Interviewer: The target is a STAS domain-containing protein from Streptomyces: MDAIKPAVMHITGRITPADVPRLCEELRHLLRDDGTGGGAPCEVFCDVGGLAQVNLAAVDALARLHLTARRHGSRLRLRNAGPDLLTLLDLVGLPELADAA

The starting design is a nanobody, numbered sequentially along its chain: QVQLVESGGGVVQPGRSLRLSCAASGFTLSDNAMGWYRQAPGKQRELVASISPGDGSTNYADSVKGRFTISRDNSKNTMYLQMNSLKPEDTAVYYCATAVERNGNYKLYWGQGTQVTVSS

Here is the predicted structure of the unmutated complex.
């Protein structure tokens, strides 16, 4: 599993509704406490630079990833988000994600 | 064709009120996220208030909470921003915005803006 556990995940291509459970499970793996004594990371990064388009499934995925991180006491931070995505997230009530790093 | 037209801006003294209107056409306002943004000279555009599709849940920037109220009238397809206790810091061009799904993608639409100036 992980002598080194990266706290970065990537979203690439066009996201479909079927991708959403997979992305959430990927995040849950990044957040697991495996007994190393470090606990879940305080922040997890989601690189969206490879996102092909901003569709409903992509927004839903980001919303669910946000909630998943929060349930584990972590904060999801976006990397490489374009200005249109940040504006959309702001409008749909996800301002913590719209605060670009 | 999606259009947003703002109105209601003007010059007012501090402490006074204004109500901005955003008339929408080409889409149903209550089906889409809507918001008010503002841009002061030399500053980046910022969200002031937003209203969710469906249930109408609202969100506000900290700088305007308790003073500004976003609302909508679905029968007129119009969104409003009631701005009370205006301060010089509220001086900006105010824009309404929406995200509308077209061909599987969200597209952002902006109005042309209405000037609000708060000065003595």
């Amino acid at each position: 599993m992980d002598a080194i556990k990266p706290a970065v995940m990537h979203i690439t291509g066009r996201i479909t509704p079927a991708d959403v459970p997979r992305l959430c499970e990927e995040l849950r793996h990044l957040l697991r406490d495996d007994g190393t004594g470090g606990g879940a990371p305080c922040e997890v990064f989601c690189d969206v630079g490879g996102l092909a388009q901003v569709n409903l499934a992509a927004v839903d995925a980001l919303a669910r990833l946000h909630l998943t991180a929060r349930r584990h006491g972590s904060r999801l931070r976006l990397r490489n988000a374009g200005p249109d995505l940040l504006t959309l997230l702001d409008l749909v009530g996800l301002p913590e994600l719209a605060d670009a790093a | 064709q999606v259009q947003l037209v703002e109105s209601g801006g003007g010059v007012v003294q501090p402490g006074r009120s204004l109500r901005l209107s955003c008339a929408a056409s080409g889409f149903t306002l209550s089906d889409n996220a809507m918001g008010w943004y503002r841009q002061a000279p030399g500053k980046q555009r910022e969200l002031v208030a937003s209203i969710s599709p469906g249930d109408g849940s609202t969100n506000y920037a900290d700088s305007v909470k308790g003073r500004f109220t976003i609302s909508r009238d679905n029968s007129k397809n119009t969104m409003y921003l009631q701005m009370n206790s205006l301060k010089p810091e509220d001086t900006a061009v105010y824009y309404c915005a929406t995200a509308v799904e077209r061909n599987g993608n969200y597209k952002l639409y902006w109005g042309q803006g209405t000037q609000v100036t708060v000065s003595s």

How does it sit?

Designer: Every structure and binding change here comes from computation, not measurement. In the binder's CDR3 loop, Y106 makes a backbone-to-backbone hydrogen bond with target V54 and rests against N55, L56, V59 and L88. Binder N105 meets target Q53, and binder L108 lies against target D84 and T87. A33 in CDR1 and framework Y37 both touch target L91, while framework L47 and W110 meet target D90 and T87, respectively.

Interviewer: With that as the parent, what does G104P do in the first trial?

Designer: Predicted binding is about the same. The CDR3 glycine only grazes target Q53 and N55, whereas proline makes a backbone hydrogen bond with L56. Other contacts disappear, including binder Y37 with target L91, which may offset that bond.

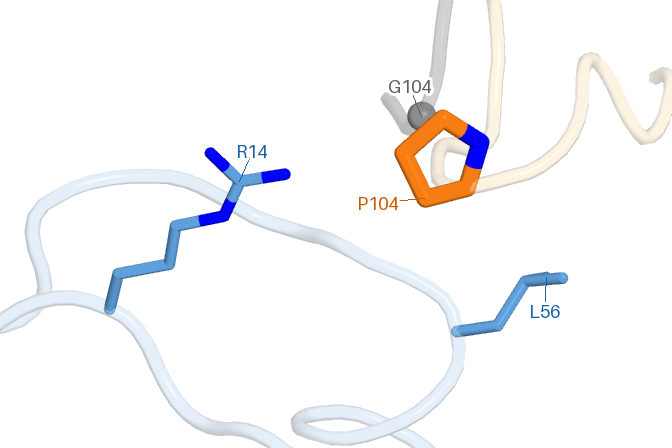
G104P is shown with the old side chain in gray, the new one in orange, and target R14 and L56 in blue. Throughout, dashed lines are the polar contacts of just the one model drawn; a bond that most other predictions lack is treated as absent in the text.

Interviewer: What about G35Y+G104N?

Designer: It is a large predicted loss. No reliable pose emerges, so the new contacts are unknown. Binder G35 sits close to target L91, where a tyrosine might not fit, but either swap could contribute.

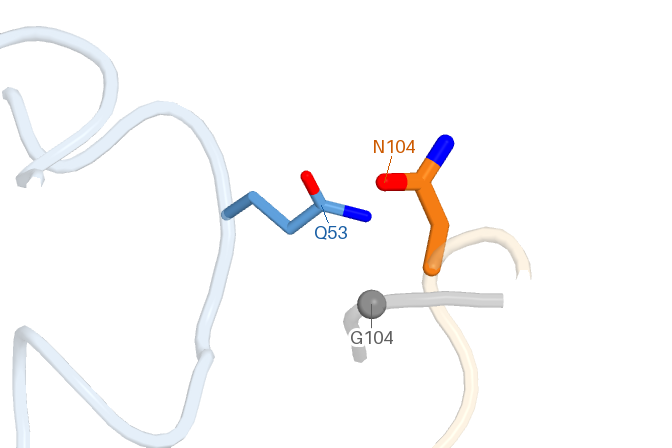
G104N is shown beside target Q53.

Interviewer: And N59W+A99V?

Designer: The pair is computed to be neutral. In CDR3, valine settles against target L88 and L91, which alanine hardly reaches. In CDR2, N59 brushes target P95, and tryptophan finds no lasting partner. Added hydrophobic contact does not guarantee a gain.

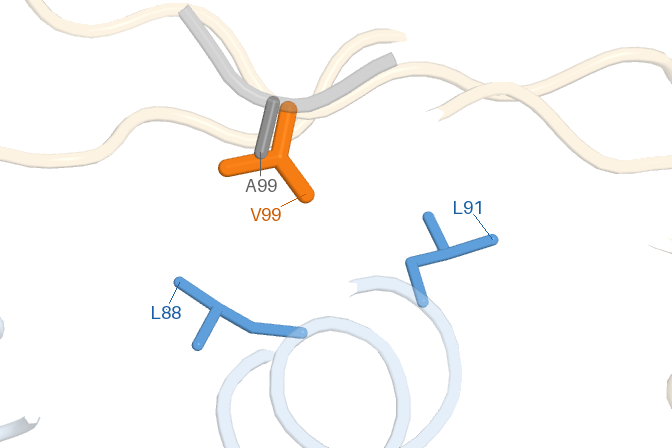
A99V is shown with target L88 and L91.

Interviewer: How does A99L+L108E fare?

Designer: It is computed to be unfavorable, with no dependable pose. Binder L108 lies against target D84, so a glutamate there may repel that aspartate. Leucine at 99 could also crowd target L88 and L91.

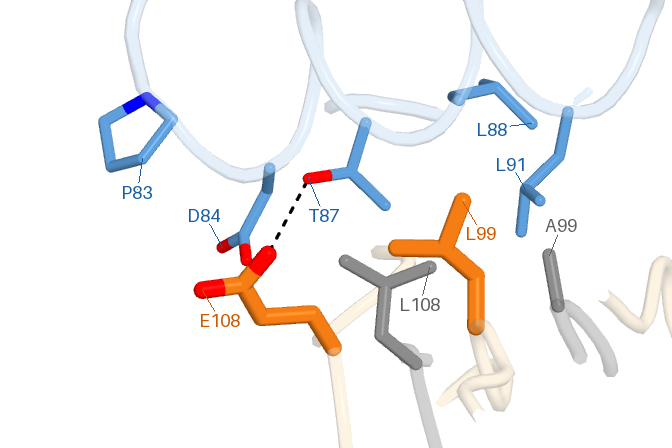
A99L+L108E is shown with target D84, T87, L88 and L91.

Interviewer: What happens with S50Y+Y106M?

Designer: A loss is predicted, and the pose is uncertain. Methionine removes the aromatic ring beside target L56 and L88, while tyrosine adds bulk where CDR2's S50 skims target D90 and L91. Either might disturb the fit.

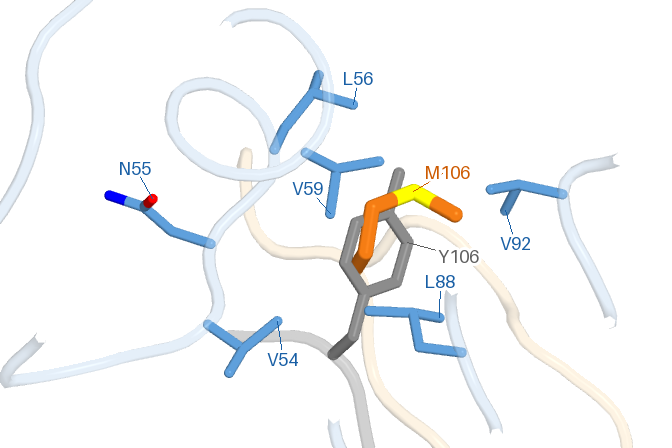
Y106M is shown with target V54, N55, L56 and L88.

Interviewer: And G104A+L108V?

Designer: This is a predicted gain, and it becomes the parent. V108 keeps leucine's contacts with target D84 and T87 and adds a hydrogen bond from its backbone to D84. A104 remains peripheral, and binder Y106 loses target V59. The shorter valine may let the backbone approach more closely, though the trial does not separate the swaps.

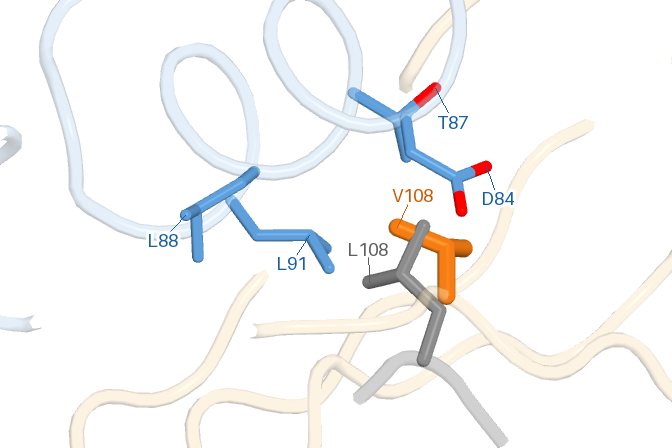
L108V is shown with target D84, T87, L88 and L91.

Interviewer: What does S50F+Y106R do to that parent?

Designer: It is computed to be strongly unfavorable. No convincing pose remains. Arginine would bring a charge beside target L56 and L88, a plausible cost, but position 50 again receives a bulky ring that could share the blame.

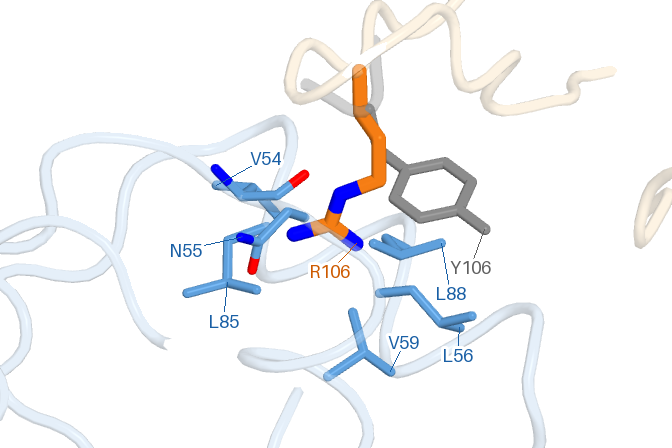
Y106R is overlaid on the earlier design's pose, with target V54, N55, L56 and L88.

Interviewer: How about A33W?

Designer: That swap is computed to be favorable and is carried forward. Alanine touches only target L91, whereas tryptophan reaches V92 as well. Covering more of this hydrophobic helix surface probably explains the gain.

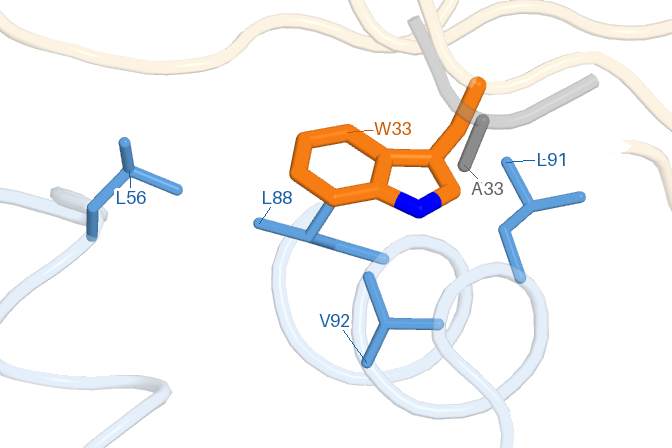
A33W is shown with target L56, L88, L91 and V92.

Interviewer: And W33V+M34S?

Designer: Predicted binding holds level, so the parent keeps W33 and M34. Valine also reaches target L91 and V92, and either residue at 34 only grazes L91. A smaller hydrophobic side chain may suffice at 33, unless the serine masks a cost.

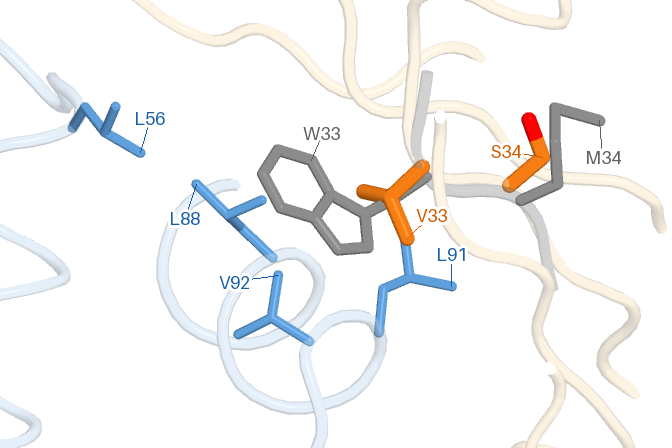
W33V+M34S is shown with target L56, L88, L91 and V92.

Interviewer: What comes of V108H?

Designer: A large loss is predicted, and the binder cannot be placed reliably. Histidine's bigger, more polar ring probably fits poorly where valine nestles against target D84 and T87.

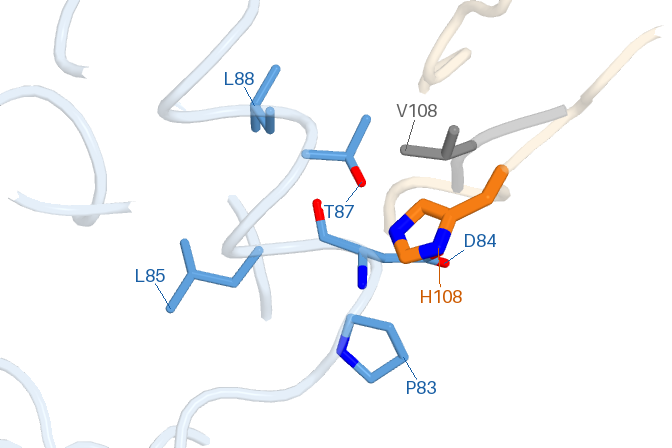
V108H is overlaid on the earlier design's pose, with target D84, T87 and L88.

Interviewer: What about A104S+Y106V?

Designer: Together they are computed to be unfavorable. S104 gains a hydrogen bond to target R14, and V106 keeps the backbone bond to V54 and tyrosine's other neighbors, but binder Y37 loses its packing against target D90. Valine may fill the space by target L56 and L88 less fully, though its effect is not isolated.

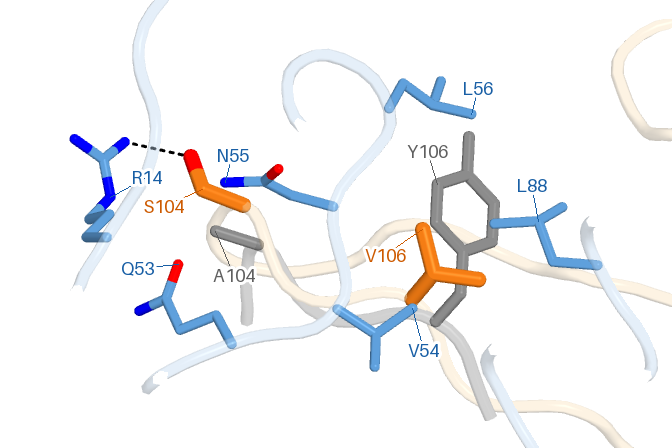
A104S+Y106V is shown with target R14, V54, L56 and L88.

Interviewer: And N103M?

Designer: There is essentially no predicted change. Both side chains merely brush target Q53, which suggests an edge position. Binder N105 picks up packing against Q53 without evident benefit.

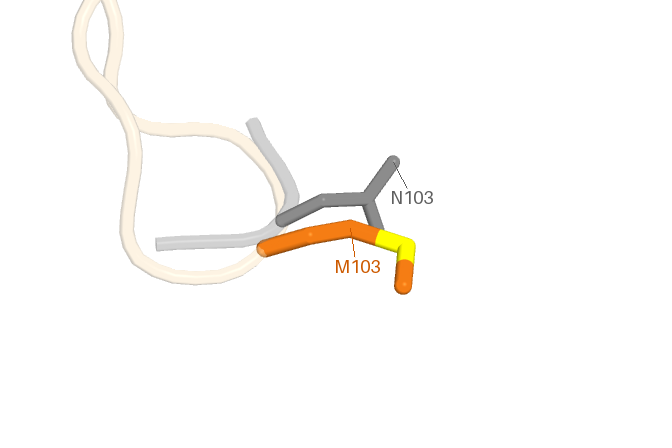
N103M is shown with no target residue near enough to draw.

Interviewer: How does R102E+V108I compare?

Designer: It is computed to be on a par with the parent. Position 102 has no stable target contact with either charge. Isoleucine keeps target D84 and T87 and adds L88, but lacks the backbone bond to D84, perhaps an even trade.

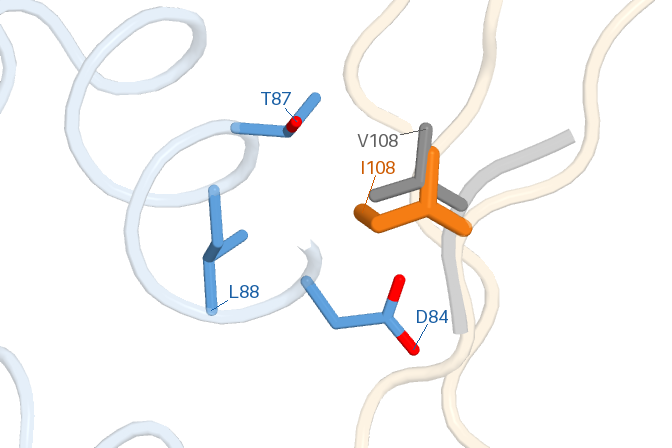
V108I is shown with target D84, T87 and L88.

Interviewer: What does N105I+K107N do?

Designer: It brings a predicted loss. In this parent, N105 hydrogen-bonds to the backbone of target V54. Isoleucine's side chain cannot, and leans on Q53 instead. Replacing K107 also removes a positive charge near target D84, so both swaps may matter.

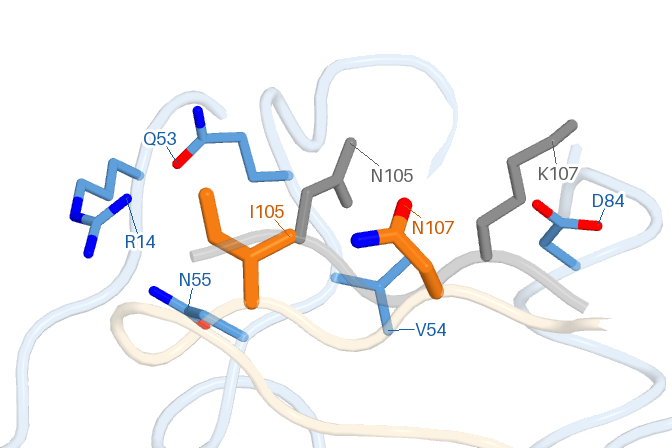
N105I+K107N is shown with target Q53, V54, N55 and D84.

Interviewer: And N59L+N105L?

Designer: The predicted loss is large. L105 lies against target Q53, V54 and N55 but gives up asparagine's hydrogen bond, while position 59 just skims target G93 before and after. As in the previous trial, binder Y37 loses its packing against target D90. The missing bond is a shared suspect, though the contacts do not explain why this loss is larger.

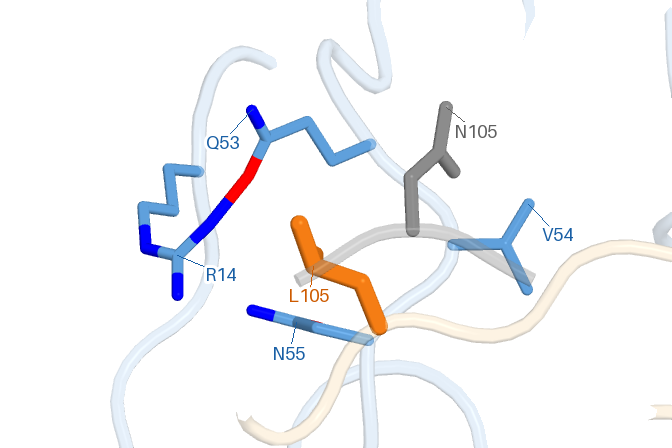
N105L is shown with target R14, Q53, V54 and N55.

Interviewer: How does M34S+A104G fare?

Designer: It is computed to be favorable and becomes the parent. S34 still only grazes target L91, and G104 remains lightly in touch with Q53, V54 and N55. Binder N105 gains packing against Q53, but that also happens in neutral trials, so the contacts explain little. Either swap might help its loop settle.

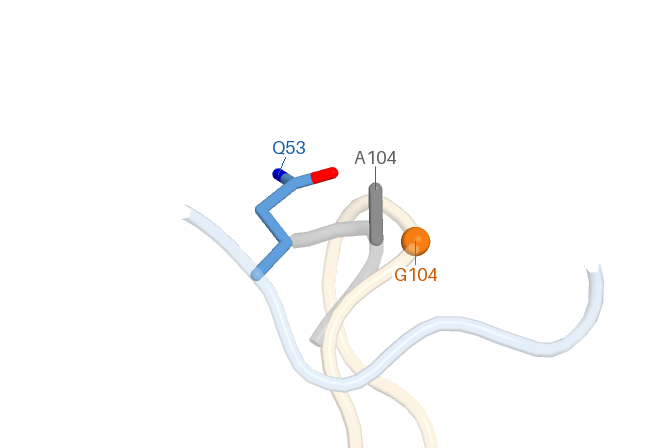
A104G is shown beside target Q53.

Interviewer: What does V108H do in this parent?

Designer: Again it is computed to be strongly unfavorable, with no trustworthy pose. The repeat supports the inference that valine's place beside target D84 and T87 cannot readily take histidine.

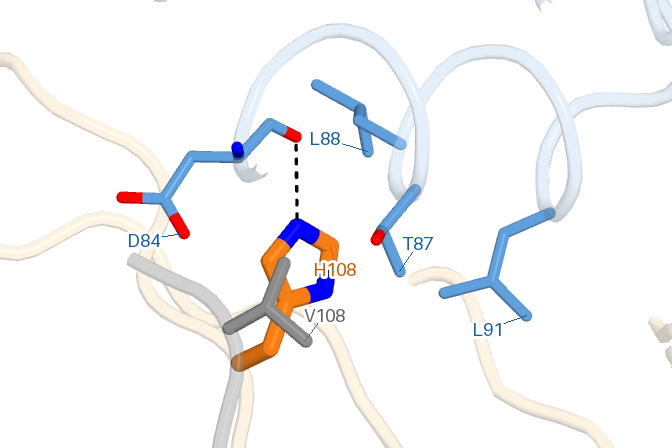
V108H is shown with target D84, T87, L88 and L91.

Interviewer: And G104N alone?

Designer: Predicted binding hardly moves, so glycine stays. Asparagine makes firmer contact with target N55, while binder W33 loses a contact it has with target L56 in this parent. That tolerance points toward G35Y as the trouble in the earlier pair, although the parents differ.

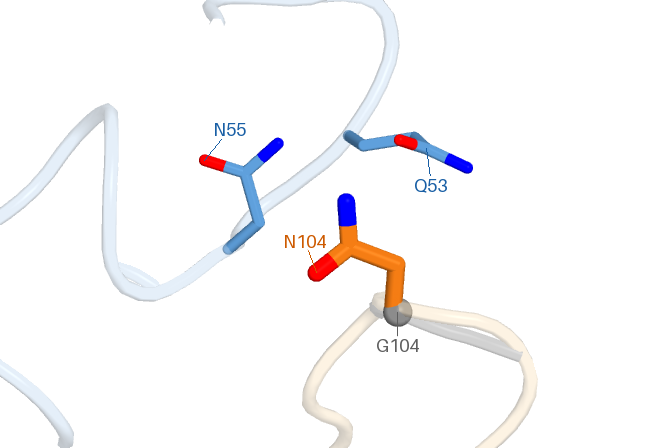
G104N is shown with target Q53 and N55.

Interviewer: Which design is best overall?

Designer: The one carrying A33W+M34S+L108V, with position 104 back at glycine, is a large predicted gain over the start and has a confidently modelled interface. Its sequence is: QVQLVESGGGVVQPGRSLRLSCAASGFTLSDNWSGWYRQAPGKQRELVASISPGDGSTNYADSVKGRFTISRDNSKNTMYLQMNSLKPEDTAVYYCATAVERNGNYKVYWGQGTQVTVSS

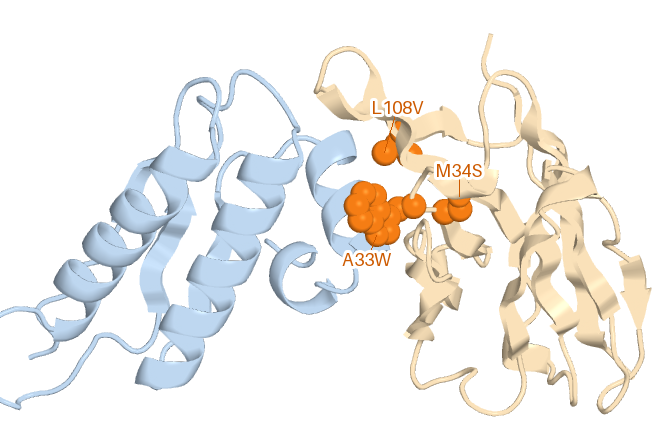
The whole final complex is shown with the target in pale blue, the binder in pale orange, and side chains that differ from the start as orange spheres.

Interviewer: So what does this target want from a binder?

Designer: The predictions favor hydrophobic cover for its helices, together with hydrogen bonds to its loop backbone at V54. On the binder, that means tryptophan at 33 over target L56, L91 and V92, with valine a possible alternative. It also means tyrosine at 106 against target L56 and L88, its backbone paired with V54, and asparagine at 105 to bond with that same residue. Position 108 suits a branched aliphatic side chain, valine or isoleucine, against target D84 and T87. Framework Y37, L47 and W110 complete the modelled interface around target T87, D90 and L91, with Y37 hydrogen-bonding to D90, though no trial varies them.

Binder positions 102 to 104 appear tolerant. The predictions argue most directly against histidine at 108. On the less certain evidence of paired swaps, they also discourage glutamate at 108, hydrophobic replacements at 105, giving up the ring at 106, and bulky aromatics at 35 or 50.